The target is a MerR family transcriptional regulator from Clostridia: MNIKNCKRCGKLYNYTGFDLCPECFNKDEEDFVKIRDYIEKNPQATVAEVSAATEVEVKKIMDFLREGRLILGSKNTNITLICERCGKQILSGRYCESCSKELEKTLRSSLNDGITEKDSRYEKLYIRDNQKKNY

The starting design is a 70-residue minibinder: SFSIERLLEILRMSEEEMERALLRIAERNGPEAVIKFGERLRAVAAIFGARDKVRRVHYRVMMRLQEEQQ

Here is the predicted structure of the unmutated complex.
């Protein structure tokens, strides 16, 4: 049994791979629904207006956008999201399509060269643990 | 195998396909392997803005697996 303290409420829970207990995980889902619904009904709202109306912090609203959960439409002109690599305006996520493709190419190339070694160390440890269980 | 290439392939899957992949990992390697794989998958997903899909699928699988252990 892998028991941890919830980072939001402090209660003990059975670890799932998330730092939130089930109750706080569900509260985050409720926050997302409120934000999505408000923006749909109020397409000209600013992030500050959404935050005030839903009682969700601006940072969390931006996190939903950066995570790709919340996607801006053409009517959402008072919310600006930019690619973190090139600065082009985007509707969700962290990177525009072209920068995403470049990052994918870099990650794939790294599997053959050097940067993969950092990820390979983590992956090798993980594979070793699983193989021990299987052998 | 849990190479970066494997993780990127899974990130592009539909929610249903991703759920089946995680359940296969649980069947072969146990539910704790899903925790470790899901943590890696979510870390890579954050780079590409796909964290929400992975978050939902990983959590749903873990809730099912913990219920089945009872």
């Amino acid at each position: 049994m892998n028991i941890k303290n919830c980072k939001r409420c402090g209660k003990l829970y059975n670890y799932t791979g998330f730092d939130l207990c089930p109750e706080c995980f569900n509260k985050d889902e409720e926050d997302f629904v409120k934000i999505r619904d408000y923006i749909e009904k109020n397409p000209q709202a600013t992030v500050a207006e959404v935050s005030a109306a839903t009682e969700v912090e601006v940072k969390k609203i931006m996190d939903f956008l950066r995570e790709g959960r919340l996607i801006l439409g053409s009517k959402n002109t008072n919310i600006t999201l930019i690619c973190e690599r090139c600065g082009k305006q985007i509707l969700s996520g962290r990177y525009c399509e072209s920068c995403s493709k470049e990052l994918e190419k870099t990650l794939r190339s790294s599997l053959n060269d050097g940067i993969t070694e950092k990820d390979s160390r983590y992956e090798k440890l993980y594979i070793r643990d699983n193989q021990k269980k299987n052998y | 195998s849990f190479s970066i290439e494997r993780l990127l392939e899974i990130l592009r899957m539909s929610e249903e396909e991703m759920e089946r992949a995680l359940l296969r990992i649980a069947e072969r390697n146990g539910p704790e392997a899903v925790i470790k794989f899901g943590e890696r998958l979510r870390a890579v997903a954050a780079i590409f803005g796909a964290r929400d899909k992975v978050r939902r699928v990983h959590y749903r699988v873990m809730m099912r697996l913990q219920e089945e252990q009872q």

At the outset, binder helices 3 and 4 lie against the target's Y15–F18 loop, a helix bearing F25 and E29, and the nearby E67–R69 stretch. Binder helix 1 reaches target L107 and L111. Every structure and outcome here is computed, and none is measured. Each mutant is made from, and compared with, the best design so far, called the incumbent.

Binder F48, in helix 3, rests against target E104 and L107, while the loop residue G49 shares a backbone hydrogen bond with target G68. How do F48A and G49S together alter the interaction?

Result: The predicted interaction is greatly diminished, and no reliable pose emerges. Lost aromatic packing or the loss of glycine's flexibility could be responsible, but the paired swaps cannot be separated.

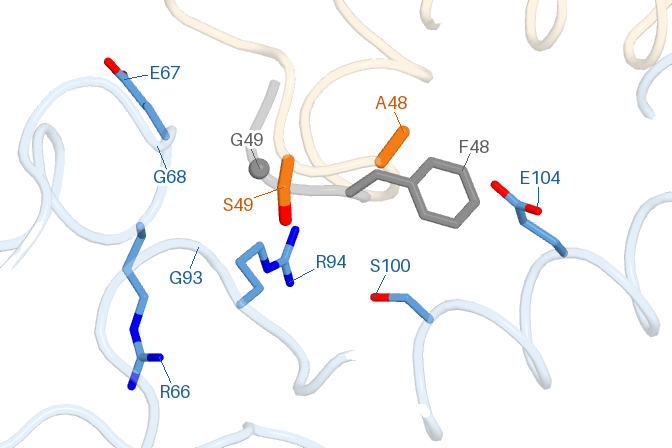
F48A and G49S near target G68 and E104, with old side chains gray, new ones orange and target residues blue. Only one of the repeated predictions is pictured each time, with dashes for its possible hydrogen bonds; a bond that most other predictions lack is treated as absent in the text.

Binder I4, in helix 1, touches target L107 and L111, and D52, in helix 4, forms a salt bridge with target R69. What do I4L and D52E do to the bound state?

Result: The modelled bound state is stabilised, making this mutant the incumbent. In a shifted pose, L4 has no lasting contact, and binder R51 gains a hydrogen bond to the target's E67 backbone. E52 keeps the salt bridge and reaches target F32, though it also nears the like-charged target E29. Glutamate's extra reach may help, but neither swap is tested alone.

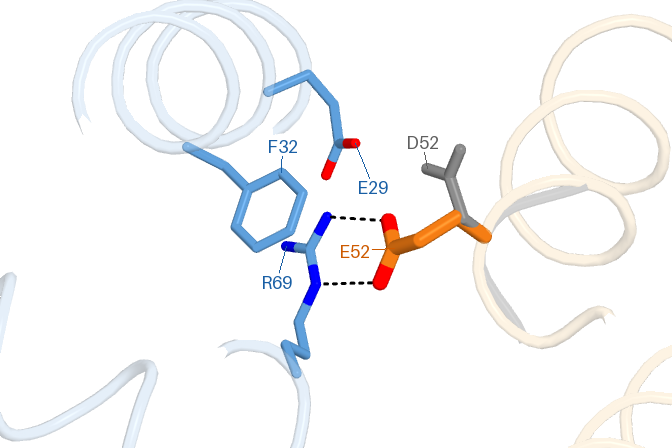
D52E beside target E29, F32 and R69.

Binder Q66, late in helix 4, hydrogen-bonds to the backbone of target N14. How would binding shift with Q66H?

Result: Binding is predicted to weaken sharply, and the binder cannot be placed with confidence. A rigid imidazole may be unable to reach the backbone as glutamine's flexible amide does.

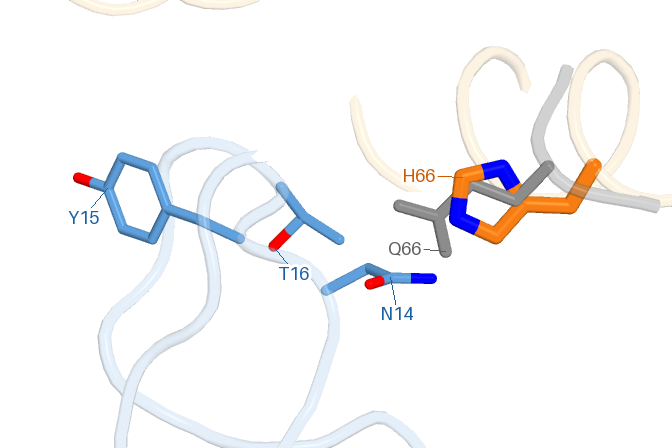
Q66H beside target N14, Y15 and T16.

In helix 3, binder I35 nestles against target Y15 and T16. How does I35A change the interaction?

Result: The computed interaction is much diminished. A35 only grazes target Y15, T16 and G17, and the pose moves, bringing binder E5 against target L111. Alanine is probably too small to cover this loop.

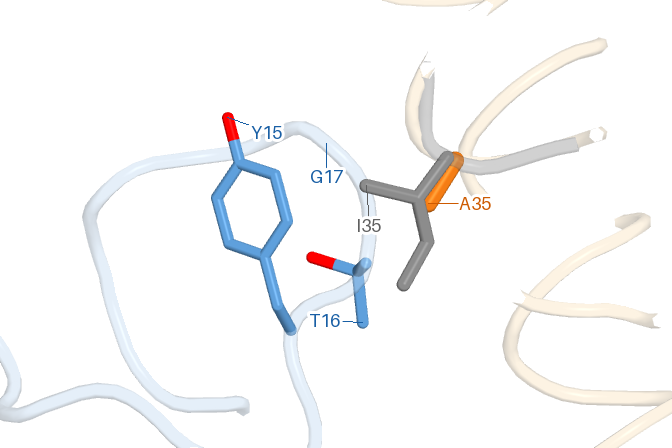
I35A beside target Y15, T16 and G17.

Binder Y59, in helix 4, lies against target F18 and F25. What is the impact of Y59E on the bound state?

Result: The bound state is predicted to be strongly destabilised, with no dependable pose. The likely cause is trading an aromatic ring for a charge beside two nonpolar rings.

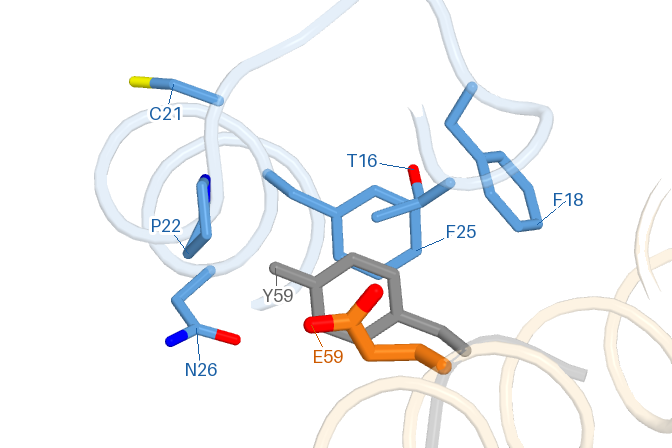
Y59E among target F18, P22, F25 and N26.

Binder R42, in helix 3, hydrogen-bonds to the backbone of target G17 and leans on target F18. What would happen to binding with R42K?

Result: Predicted binding falls steeply, and no clear placement is found. Lysine keeps the charge, which suggests that arginine's reach and flat, hydrogen-bonding guanidinium group are what matter.

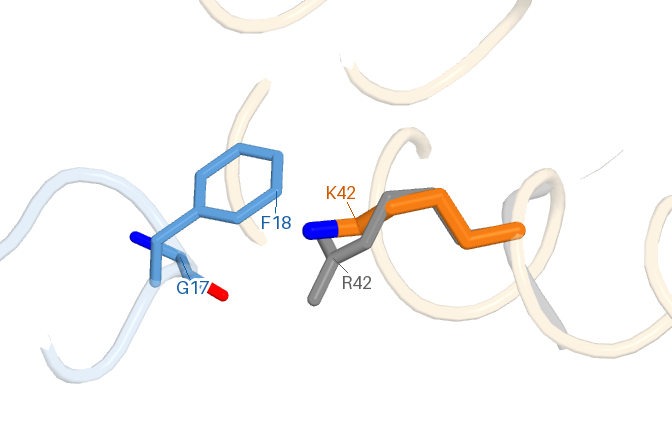
R42K beside target G17 and F18.

Binder R55, in helix 4, forms a salt bridge with target E29 and presses against target F18, F25 and the like-charged R69. How does R55H alter the interaction?

Result: The modelled interaction is greatly diminished, leaving the pose uncertain. Shorter and mostly neutral, histidine probably cannot replace the salt bridge.

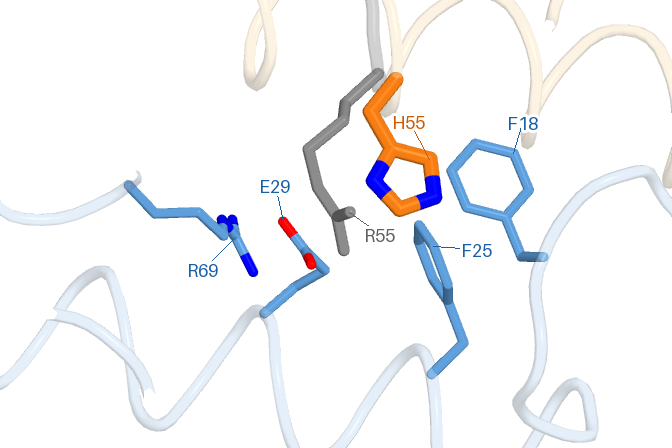
R55H among target F18, F25, E29 and R69.

Binder M63, in helix 4, touches target P22, while binder R42 holds target G17 and F18. How does the bound state respond to R42K with M63A?

Result: The computed bound state is heavily destabilised and has no trustworthy pose. R42K alone already does this, so M63A offers no rescue, and its own effect stays unknown.

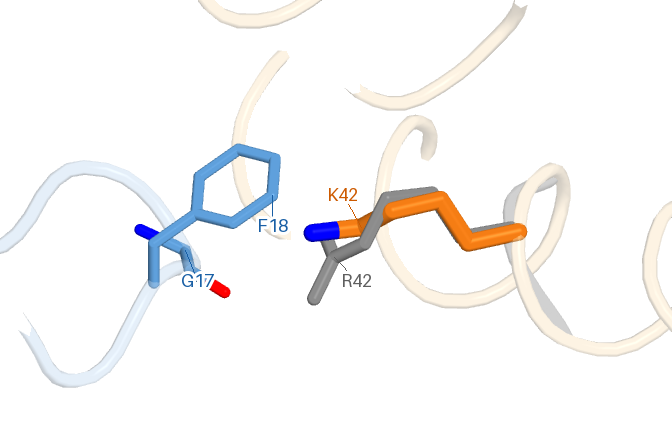
The R42K swap of this pair, beside target G17 and F18.

Binder R55 combines a charge pair to target E29 with packing against target F18 and F25. How would binding shift with R55L?

Result: Binding is expected to weaken greatly, and no convincing pose appears. Leucine suits aromatic neighbours but offers target E29 nothing, so nonpolar contact alone seems insufficient.

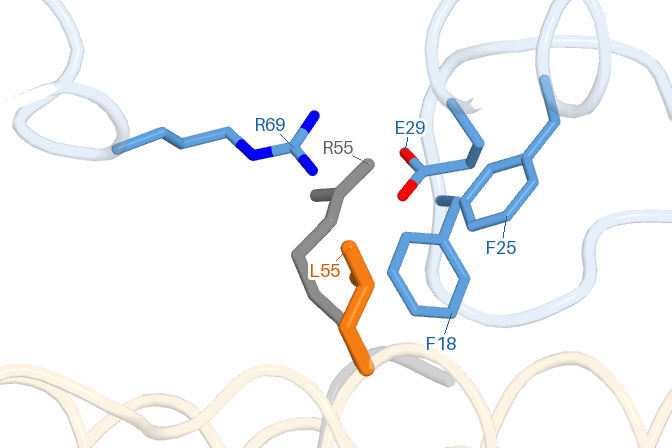
R55L among target F18, F25, E29 and R69.

Binder H58, in helix 4, hydrogen-bonds to the target's T16 backbone and touches its F18, while binder I35 covers target Y15 and T16. What do I35L and H58F do to the interaction?

Result: The predicted interaction is severely diminished, with the binder's position unresolved. Phenylalanine cannot make histidine's hydrogen bond, and leucine branches differently from isoleucine. Either change, or both, could be the cause.

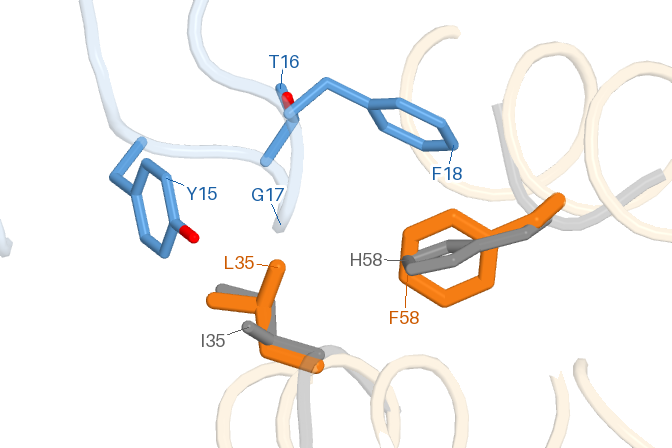
I35L and H58F along the target's Y15–F18 loop.

Binder M63 sits against the ring of target P22. How does M63Q affect the bound state?

Result: The modelled bound state is destabilised. The pose shifts and Q63 finds no consistent partner, perhaps because a polar amide suits proline's nonpolar ring less well than methionine does.

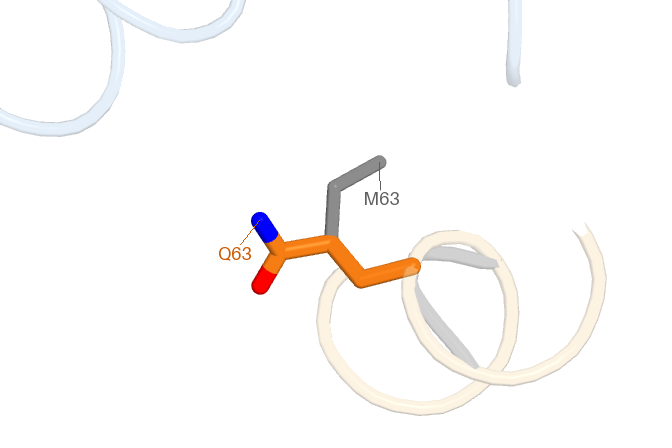
M63Q, with no target residue near enough to be drawn.

The ring of binder Y59 meets target F18 and F25. Which way would binding move with Y59F?

Result: Binding is predicted to strengthen, and Y59F joins I4L and D52E in the incumbent. As the pose adjusts, F59 keeps both aromatic partners and also contacts target P22 and N26. Removing the hydroxyl plausibly lets the ring settle more snugly into this largely nonpolar patch.

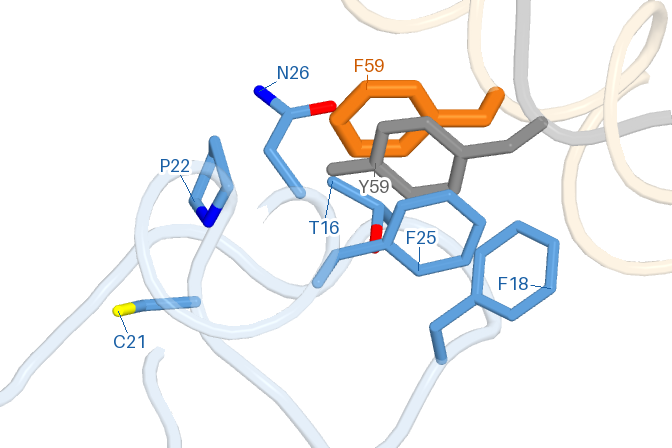
Y59F among target F18, P22, F25 and N26.

In helix 3, binder R40 now has no regular target contact, and A43 just brushes target Y126. How do R40E and A43E alter the interaction?

Result: The computed interaction is about the same, and neither swap is kept. The pose moves, but neither glutamate engages the target steadily, which may be why so large a change in charge is tolerated.

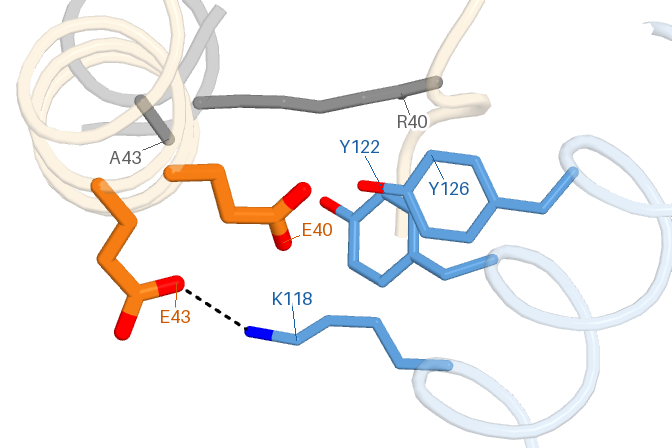
R40E and A43E near target K118, Y122 and Y126.

With F59 in place, binder R55 still pairs with target E29 and lies against target F18, F25 and R69. What does R55H do to the bound state in this setting?

Result: The predicted bound state is strongly destabilised. In a shifted pose, H55 keeps the packing partners and hydrogen-bonds to target E29 and R69, while binder L4 meets target L107. Those contacts apparently cannot make up for the salt bridge.

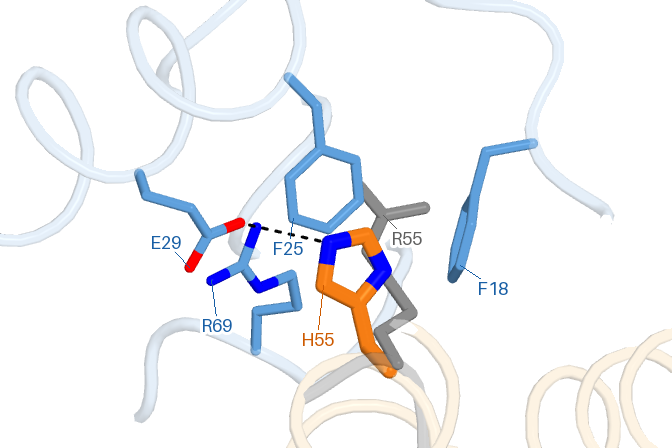
R55H with target F18, F25, E29 and R69 around it.

Binder F48, which starts out against target E104 and L107, only skims target K133 in the incumbent. How would binding shift with F48E?

Result: Predicted binding strengthens, and the swap is carried into the incumbent. The pose shifts, with E48 resting against target Y122 and hydrogen-bonding to it. Binder Q66 also gains packing with target N14 and a hydrogen bond to the target's Y15 backbone. The benefit may come from replacing an underused hydrophobic ring with a side chain that has a polar partner.

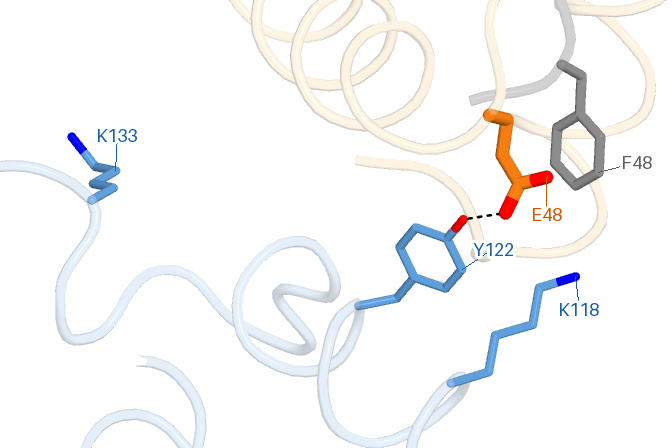
F48E near target K118, Y122 and K133.

Binder R51, early in helix 4, hydrogen-bonds to the backbone of target E67 and lies along target R69. How does R51L change the interaction?

Result: The modelled interaction is greatly diminished, and no pose can be relied on. Leucine's side chain cannot donate a hydrogen bond and is probably a poor match for this polar stretch.

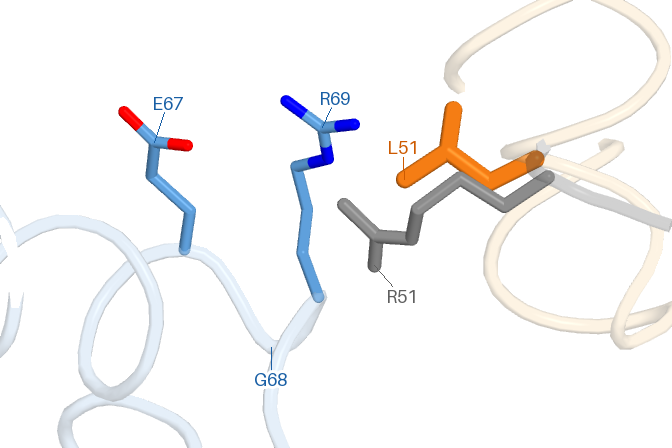
R51L beside target E67, G68 and R69.

The best design overall carries I4L, F48E, D52E and Y59F. It is predicted to be far better than the start, and its interface is modelled with confidence.

Its sequence is: SFSLERLLEILRMSEEEMERALLRIAERNGPEAVIKFGERLRAVAAIEGAREKVRRVHFRVMMRLQEEQQ

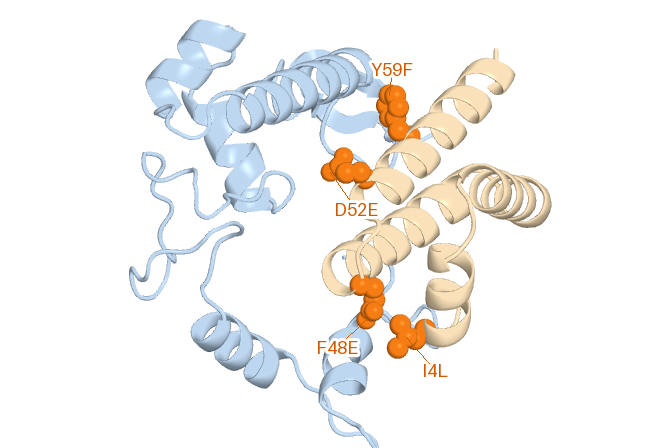
The whole final complex, with the target pale blue, the binder pale orange and side chains that differ from the start as orange spheres.

For this target, the predictions favor a binder that lines the N14–F18 loop with backbone hydrogen bonds and close packing. Binder R42, H58 and Q66 supply those bonds, and I35 supplies nonpolar bulk, although H58 is never tested alone. Against target F18, P22 and F25, they favor phenylalanine at binder position 59 and methionine at 63.

Around the target's charged E29, E67 and R69, the preference is for long side chains: arginine at binder positions 51 and 55, and possibly glutamate at 52, whose effect is not separated from I4L. Glutamate at binder position 48 suits target Y122, while positions 40 and 43 appear tolerant.

The predictions argue against shrinking binder I35, putting a negative charge at 59, making 63 polar, or replacing the arginines at 42, 51 and 55. Even swaps that look mild, such as R42K and Q66H, are best avoided where a side chain already reaches the target's backbone.